# Side-chain variants of a minibinder against an IraD/Gp25-like protein

The starting design was an 89-residue minibinder that laid two helices against a largely helical face of its target, an IraD/Gp25-like domain-containing protein from Clostridia. None of the binders was made or assayed, and all structures and effects on binding are computed predictions.

Target sequence: MAQVKIEMSGTSTAAENIRRCLTILYGTPVGSVALDREFGLDWNFVDLPTEVAKAKMSAEIIGKTRKYEPRVMVQEVQWETSGEGELKPKVVIQIV

Starting binder sequence: NNNPLNFSEAEEIARAFFIIIAEAFKKASPEKVIREFTPLFKELVEEDVELNKKIVKYMEKLAEENPEHREDFEKILKVYKEIIKEAEQ

Modelled complex:
């Protein structure tokens, strides 16, 4: 599965805490946390056309970030292709 | 209820959708693009009608600011708005 890159300025204690929280959020498969099945990201889009998959995951990242880390906003979701053609999101985060 | 993060969410999604869909129009017919995106729009609208109304408004603004995409976006946004209207009943 693709890894989410996080681009966020700052080295304060708060910024480091936020980066850790986002790393956990983006690295957790949705449904894997028994007490909160919505926590994490849904990575299942193997049957979708590529551009639709990008759109779906962009909306997923933006919505889940707002729900679980309200101290930030997603400034941009960028999409790269890995050397094996796998989609790789880069999430540009702004602390608010 | 003035929450900057709420209006920011819709704008962020609209900006991402605009870029992605504009690239899709370069590679496929408008009819194919609309057909492929329709199920996603239905899924998103079912989850949050009000958010998607805001997303459409921001996408309309982006299309007006980028006239080279206006005709294609008018077609897909008409479909998106129809999905929203059906969900509101």
């Amino acid at each position: 599965m693709a890894q989410v890159k996080i681009e966020m300025s700052g080295t304060s204690t708060a910024a480091e805490n936020i980066r850790r929280c986002l790393t956990i959020l983006y690295g957790t498969p949705v449904g894997s946390v028994a007490l909160d099945r919505e926590f994490g990201l849904d990575w299942n889009f193997v049957d979708l056309p590529t551009e639709v998959a990008k759109a779906k995951m962009s909306a997923e990242i933006i919505g889940k970030t707002r729900k679980y880390e309200p101290r930030v906003m997603v400034q941009e979701v960028q999409w790269e292709t890995s050397g094996e053609g796998e989609l790789k999101p880069k999430v540009v985060i702004q602390i608010v | 209820n003035n929450n900057p993060l709420n209006f920011s969410e819709a704008e962020e999604i609209a900006r991402a959708f605009f870029i992605i869909i504009a690239e899709a129009f370069k590679k496929a017919s408008p009819e194919k693009v609309i057909r492929e995106f329709t199920p996603l729009f239905k899924e998103l609208v079912e989850e949050d009608v009000e958010l998607n109304k805001k997303i459409v408004k921001y996408m309309e603004k982006l299309a007006e600011e980028n006239p080279e995409h206006r005709e294609d976006f008018e077609k897909i946004l008409k479909v998106y708005k129809e999905i929203i209207k059906e969900a509101e009943q």

Along the binder's first helix, I13, F17, I20 and A24 covered the target from I62 to E51. Binder E9 and E12 met target R66, the latter through a salt bridge, and L5 in the preceding loop touched target V96. From the second helix, E36 lay against target P49, F37 and L40 gathered around target V52 and A55, and E43 paired with target K56.

Each variant was compared with the reference, the best design up to that point. Edits always name binder residues.

## 1. A24->L

A24->L, in the first helix, was expected to reduce affinity sharply. Alanine had rested against target E51, whereas with leucine the binder could not be placed reliably. There was probably too little room for a large branched side chain, and the starting design remained the reference.

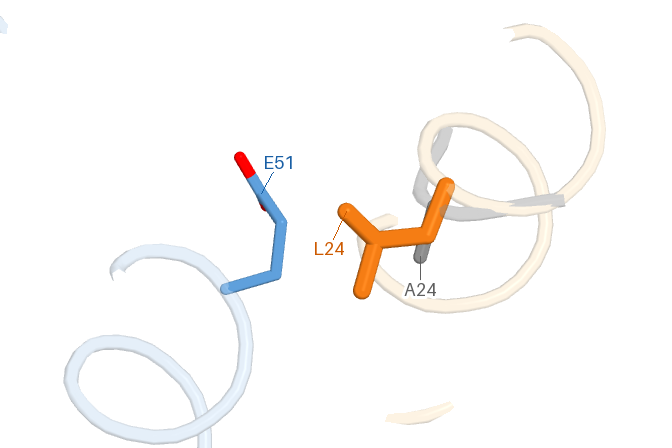
A24->L laid onto the earlier pose, with the old side chain in gray, the new one in orange and target E51 in blue. Here and below, any dashes link polar atoms that lie close in one sampled model; only those that persist from model to model count as bonds in the text.

## 2. F37->Y

In the second helix, F37->Y was expected to reduce affinity greatly. Phenylalanine had nestled among target E51, V52 and A55, but the variant had no dependable binding geometry. Tyrosine adds only a hydroxyl, which suggested that the site lacked the space or a hydrogen-bonding partner for it.

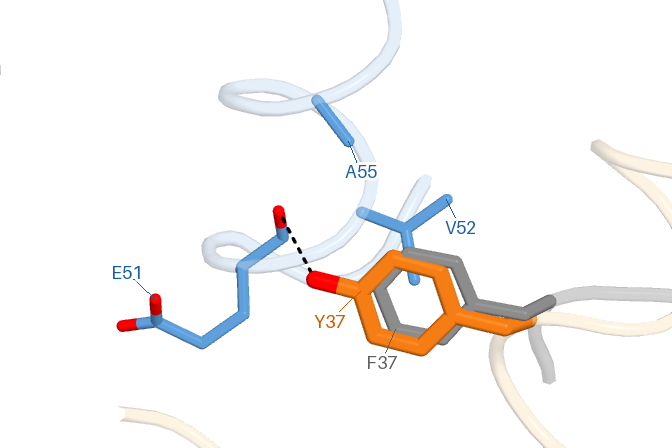
F37->Y beside target E51, V52 and A55.

## 3. F17->E

A large reduction in affinity was expected from F17->E, in the first helix. The ring had covered target A55 and A59, and with glutamate the binder's placement became uncertain. Two alanines offer a flat, nonpolar surface, which presumably could not compensate for stripping water from a carboxylate.

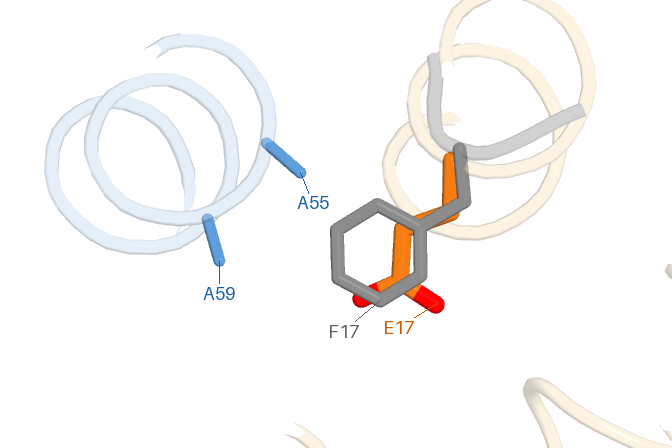
F17->E laid onto the earlier pose, with target A55 and A59.

## 4. S8->Y

The loop edit S8->Y was expected to leave affinity about the same. Serine had only grazed target R66, while tyrosine lay against target M73. However, the salt bridge from binder E12 to target R66 disappeared, so gain and loss may have cancelled. Serine was retained.

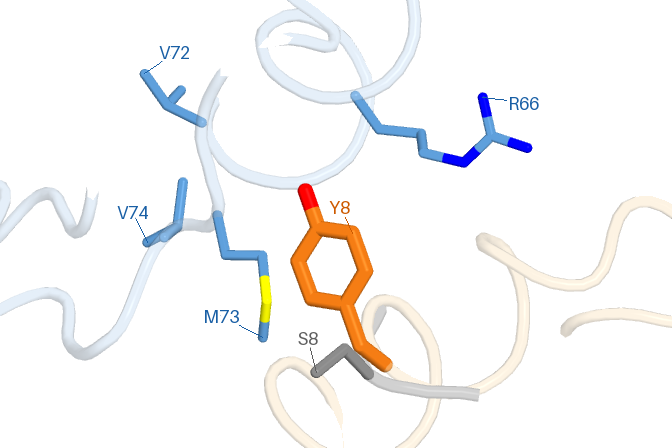
S8->Y with target R66, V72, M73 and V74.

## 5. L40->V

Shortening a side chain of the second helix with L40->V was expected to reduce affinity. Leucine had spanned target V52, A55 and K56, of which valine reached only V52. Both residues are hydrophobic, so lost reach was the likely cause, perhaps along with valine's lower preference for helices. Leucine stayed.

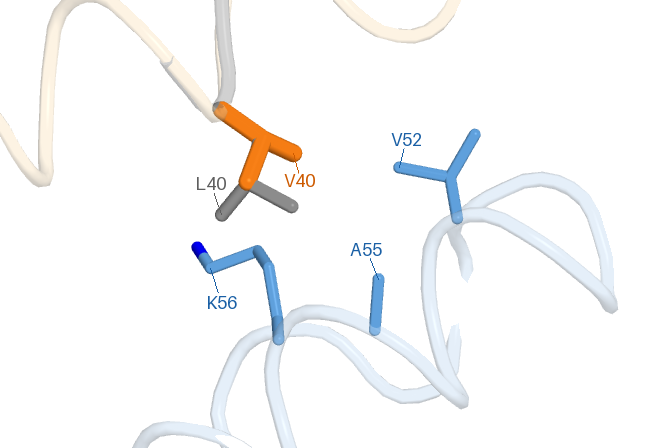
L40->V opposite target V52, A55 and K56.

## 6. F7->M

The loop edit F7->M was expected to enhance affinity. Phenylalanine had made no lasting contact with the target. Methionine settled against target Q75, and its backbone formed a hydrogen bond to target R66. A flexible, unbranched chain may have let the loop approach more closely than a rigid ring did. This variant became the reference.

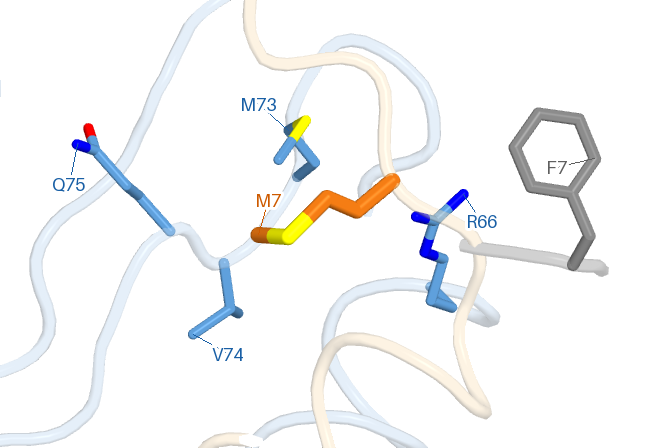
F7->M with target R66, M73, V74 and Q75, the old binder laid onto the new pose.

## 7. F37->S

F37->S was expected to reduce affinity severely and was not kept. Where the ring had engaged target E51, V52 and A55, serine scarcely reached V52, probably leaving a hydrophobic gap. Together with the tyrosine variant, this suggested a need for both bulk and a nonpolar tip.

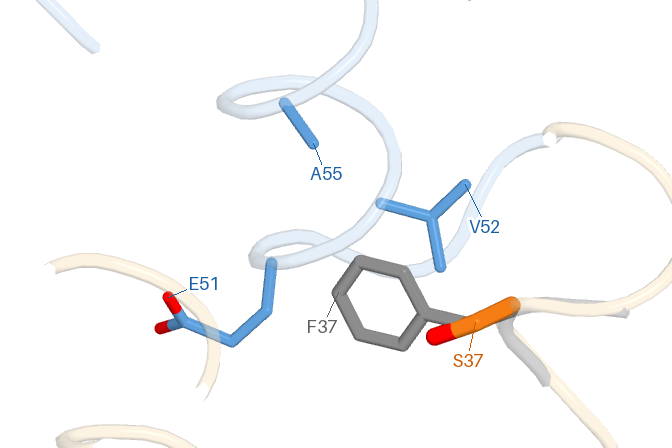
F37->S facing target E51, V52 and A55.

## 8. E12->Q

Neutralizing a charge in the first helix with E12->Q was expected to enhance affinity. Glutamine gave up the salt bridge to target R66 but stayed against I62 and V74, added contact with M73 and formed a hydrogen bond to the backbone of V74.

Unlike a carboxylate, an amide can donate hydrogen bonds as well as accept them. That plausibly suited the target's strand, and a neutral group also costs less to bury. The new reference carried both M7 and Q12.

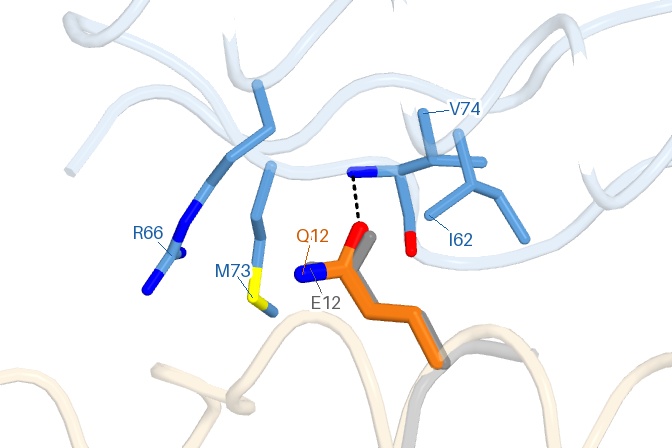
E12->Q among target I62, R66, M73 and V74.

## 9. L5->M

Little change in affinity was expected from the loop edit L5->M. In the reference, leucine now leaned on target Q94, while methionine merely brushed target M73. The Q94 contact thus appeared to contribute little, and the reference stood.

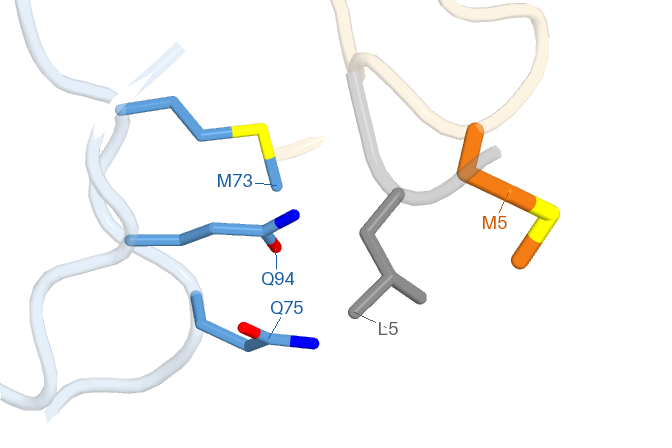
L5->M near target M73, Q75 and Q94.

## 10. Q12->W

Q12->W was expected to reduce affinity substantially. Tryptophan touched target I62, M73 and Q75, but lost both the packing and the hydrogen bond at V74. Binder M7 also lost its hold on target M73 and Q75. The bulky indole seemed to displace its neighbour as well as remove a specific polar interaction, and glutamine was kept.

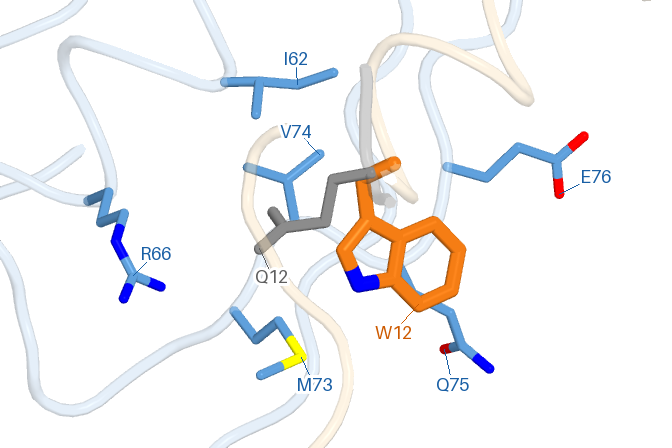
Q12->W with target I62, R66 and M73 through E76.

## 11. N3->R

Near the binder's N-terminus, N3->R left the expected affinity essentially unchanged. Asparagine had skimmed target Q94, and arginine formed a hydrogen bond to the backbone of target Q75. Ordering a long side chain on a loop may have cost as much as the bond returned. The edit was not adopted.

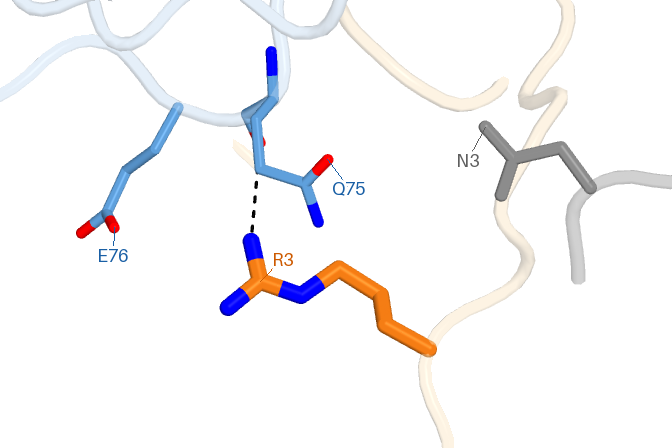
N3->R with target Q75 and E76, the old binder laid onto the new pose.

## 12. T38->S

T38->S, in the second helix, was expected to have no appreciable effect on affinity. Neither residue made sustained contact with the target, so the missing methyl group probably went unfelt at the interface. Threonine remained.

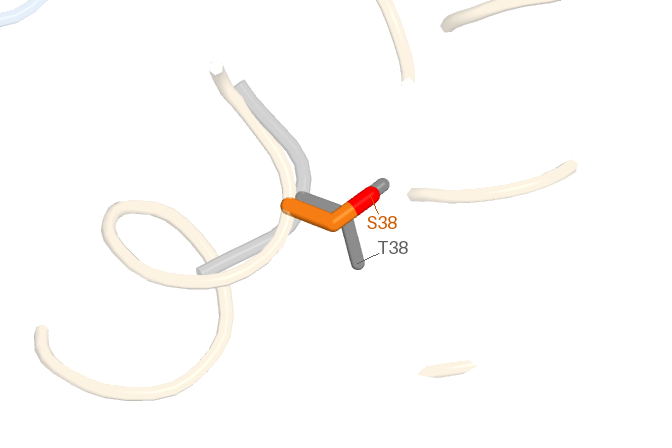
T38->S, with no target residue near enough to be drawn.

## 13. K27->H

Affinity was expected to hold steady with K27->H, in the first helix. Lysine had formed a salt bridge with target E51 while lying near the like charge of target K54. Histidine kept neither interaction, so an attraction and a repulsion may have been removed together. The reference kept lysine.

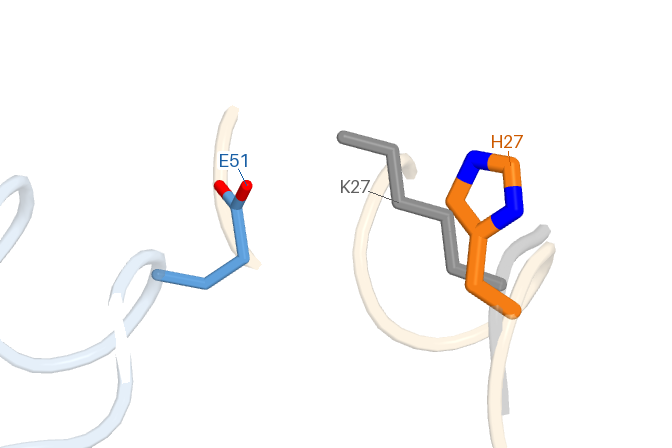
K27->H and target E51.

## 14. A24->S

A24->S was expected to be roughly neutral for affinity and was not carried forward. Serine touched target E51 more lightly than alanine had. Set beside the leucine variant, this suggested that small size mattered more here than strict nonpolarity.

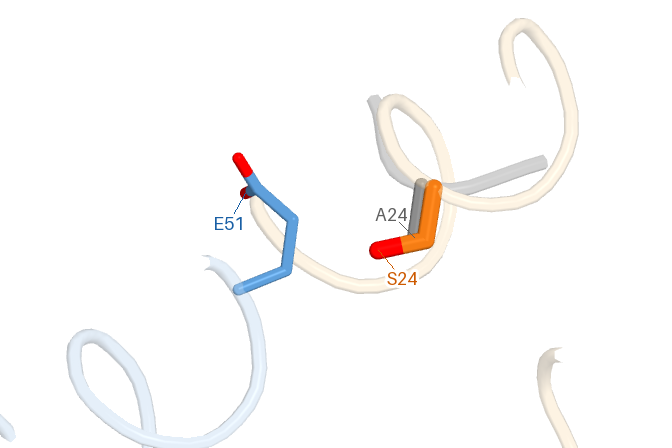
A24->S next to target E51.

## 15. E9->A

Trimming a side chain early in the first helix with E9->A made little difference to the expected affinity. Glutamate had made only glancing contact with target I62, G63 and R66. Alanine sat against R66, while binder M7 slipped off target Q75. The acidic group appeared dispensable, but the reference was unchanged.

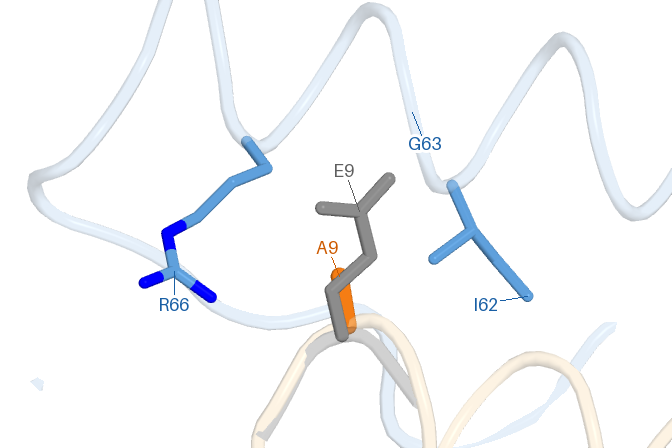
E9->A alongside target I62, G63 and R66.

## 16. E9->L

E9->L, at the same position, was expected neither to enhance nor to reduce affinity noticeably. Leucine lay more fully against target I62 and R66 than glutamate had, and the contacts did not explain why this brought no gain. Glutamate stayed.

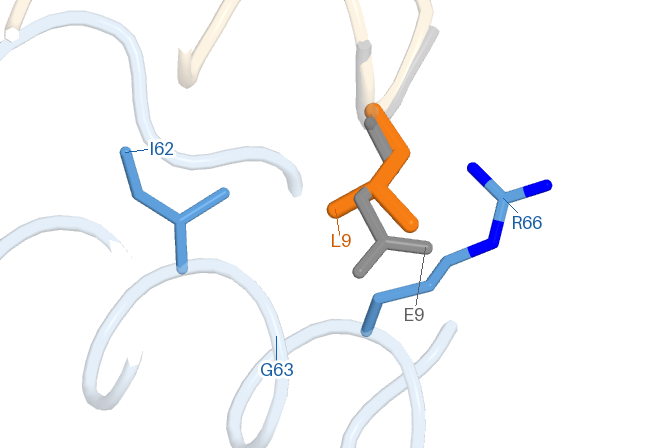
E9->L alongside target I62, G63 and R66.

## 17. L5->P

With the loop edit L5->P, affinity was expected to remain near that of the reference. Proline gave up leucine's contact with target Q94 and found no steady replacement. Like the methionine variant, it pointed to a peripheral role for this position, and it was not adopted.

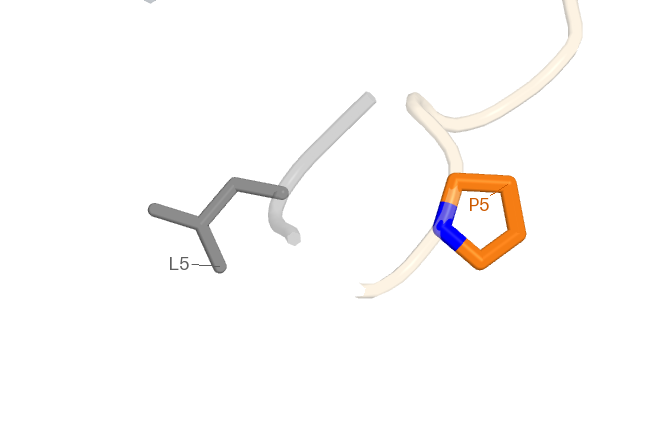
L5->P, the old binder laid onto the new pose, with no target residue near enough to be drawn.

## 18. A16->L

A steep reduction in affinity was expected for A16->L, in the first helix. Alanine had only just reached target S58 and I62, whereas leucine pressed against both and extended to V77. Meanwhile, binder M7 lost its packing with target Q75, as did binder Q12 with target V74. The larger side chain probably acted as a wedge, gaining local contact at the expense of the neighbouring interface.

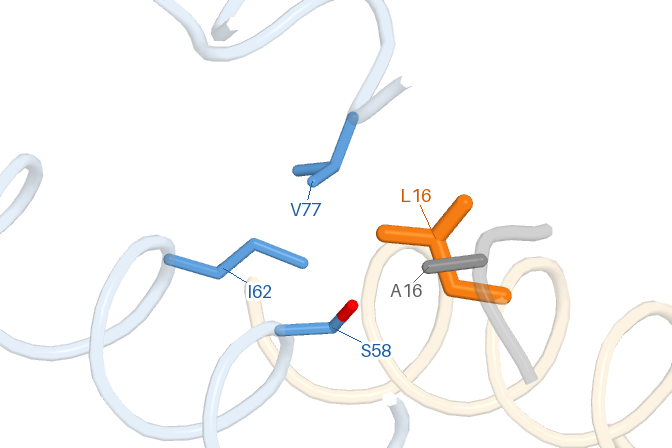
A16->L against target S58, I62 and V77.

## The final design

The best design was variant 8, carrying F7->M/E12->Q. Together these edits were expected to enhance affinity greatly over the start, and the interface was modelled with confidence.

Final binder sequence: NNNPLNMSEAEQIARAFFIIIAEAFKKASPEKVIREFTPLFKELVEEDVELNKKIVKYMEKLAEENPEHREDFEKILKVYKEIIKEAEQ

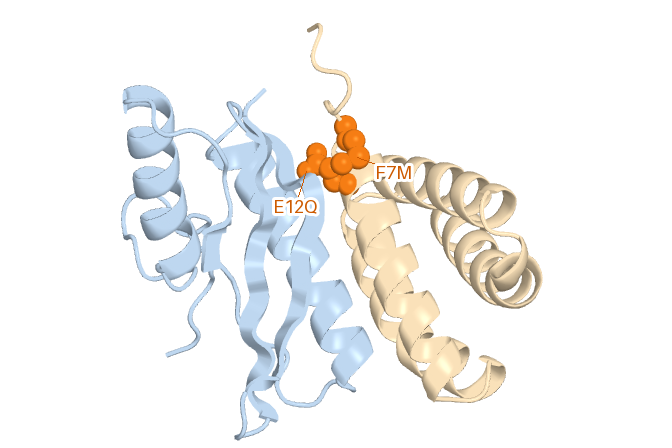
The final complex, with the target in pale blue, the binder in pale orange and the side chains of F7->M/E12->Q as orange spheres.

## What this target wants from a binder

The predictions favored a closely fitted hydrophobic core over the target's helix. Binder F17 covered target A55 and A59, F37 supplied a nonpolar ring beside target E51, V52 and A55, and L40 reached across to target K56. Binder I13, I20, E36 and the salt-bridging E43 extended this surface, although none was varied.

At the target's strand, the predictions favored a neutral amide at binder position 12, hydrogen-bonded to the backbone of target V74. They also favored a flexible methionine at position 7, which in the final model rested on target M73 and Q75. Edits at binder positions 3, 5, 8, 9, 27 and 38 made little predicted difference, even when they added contacts.

The changes to avoid, by these predictions, were an acidic residue at binder position 17, a hydroxyl-bearing replacement at 37, a shorter branched chain at 40 and a bulky ring at 12. Positions 16 and 24 were best left small, with alanine at 16 and alanine or serine at 24.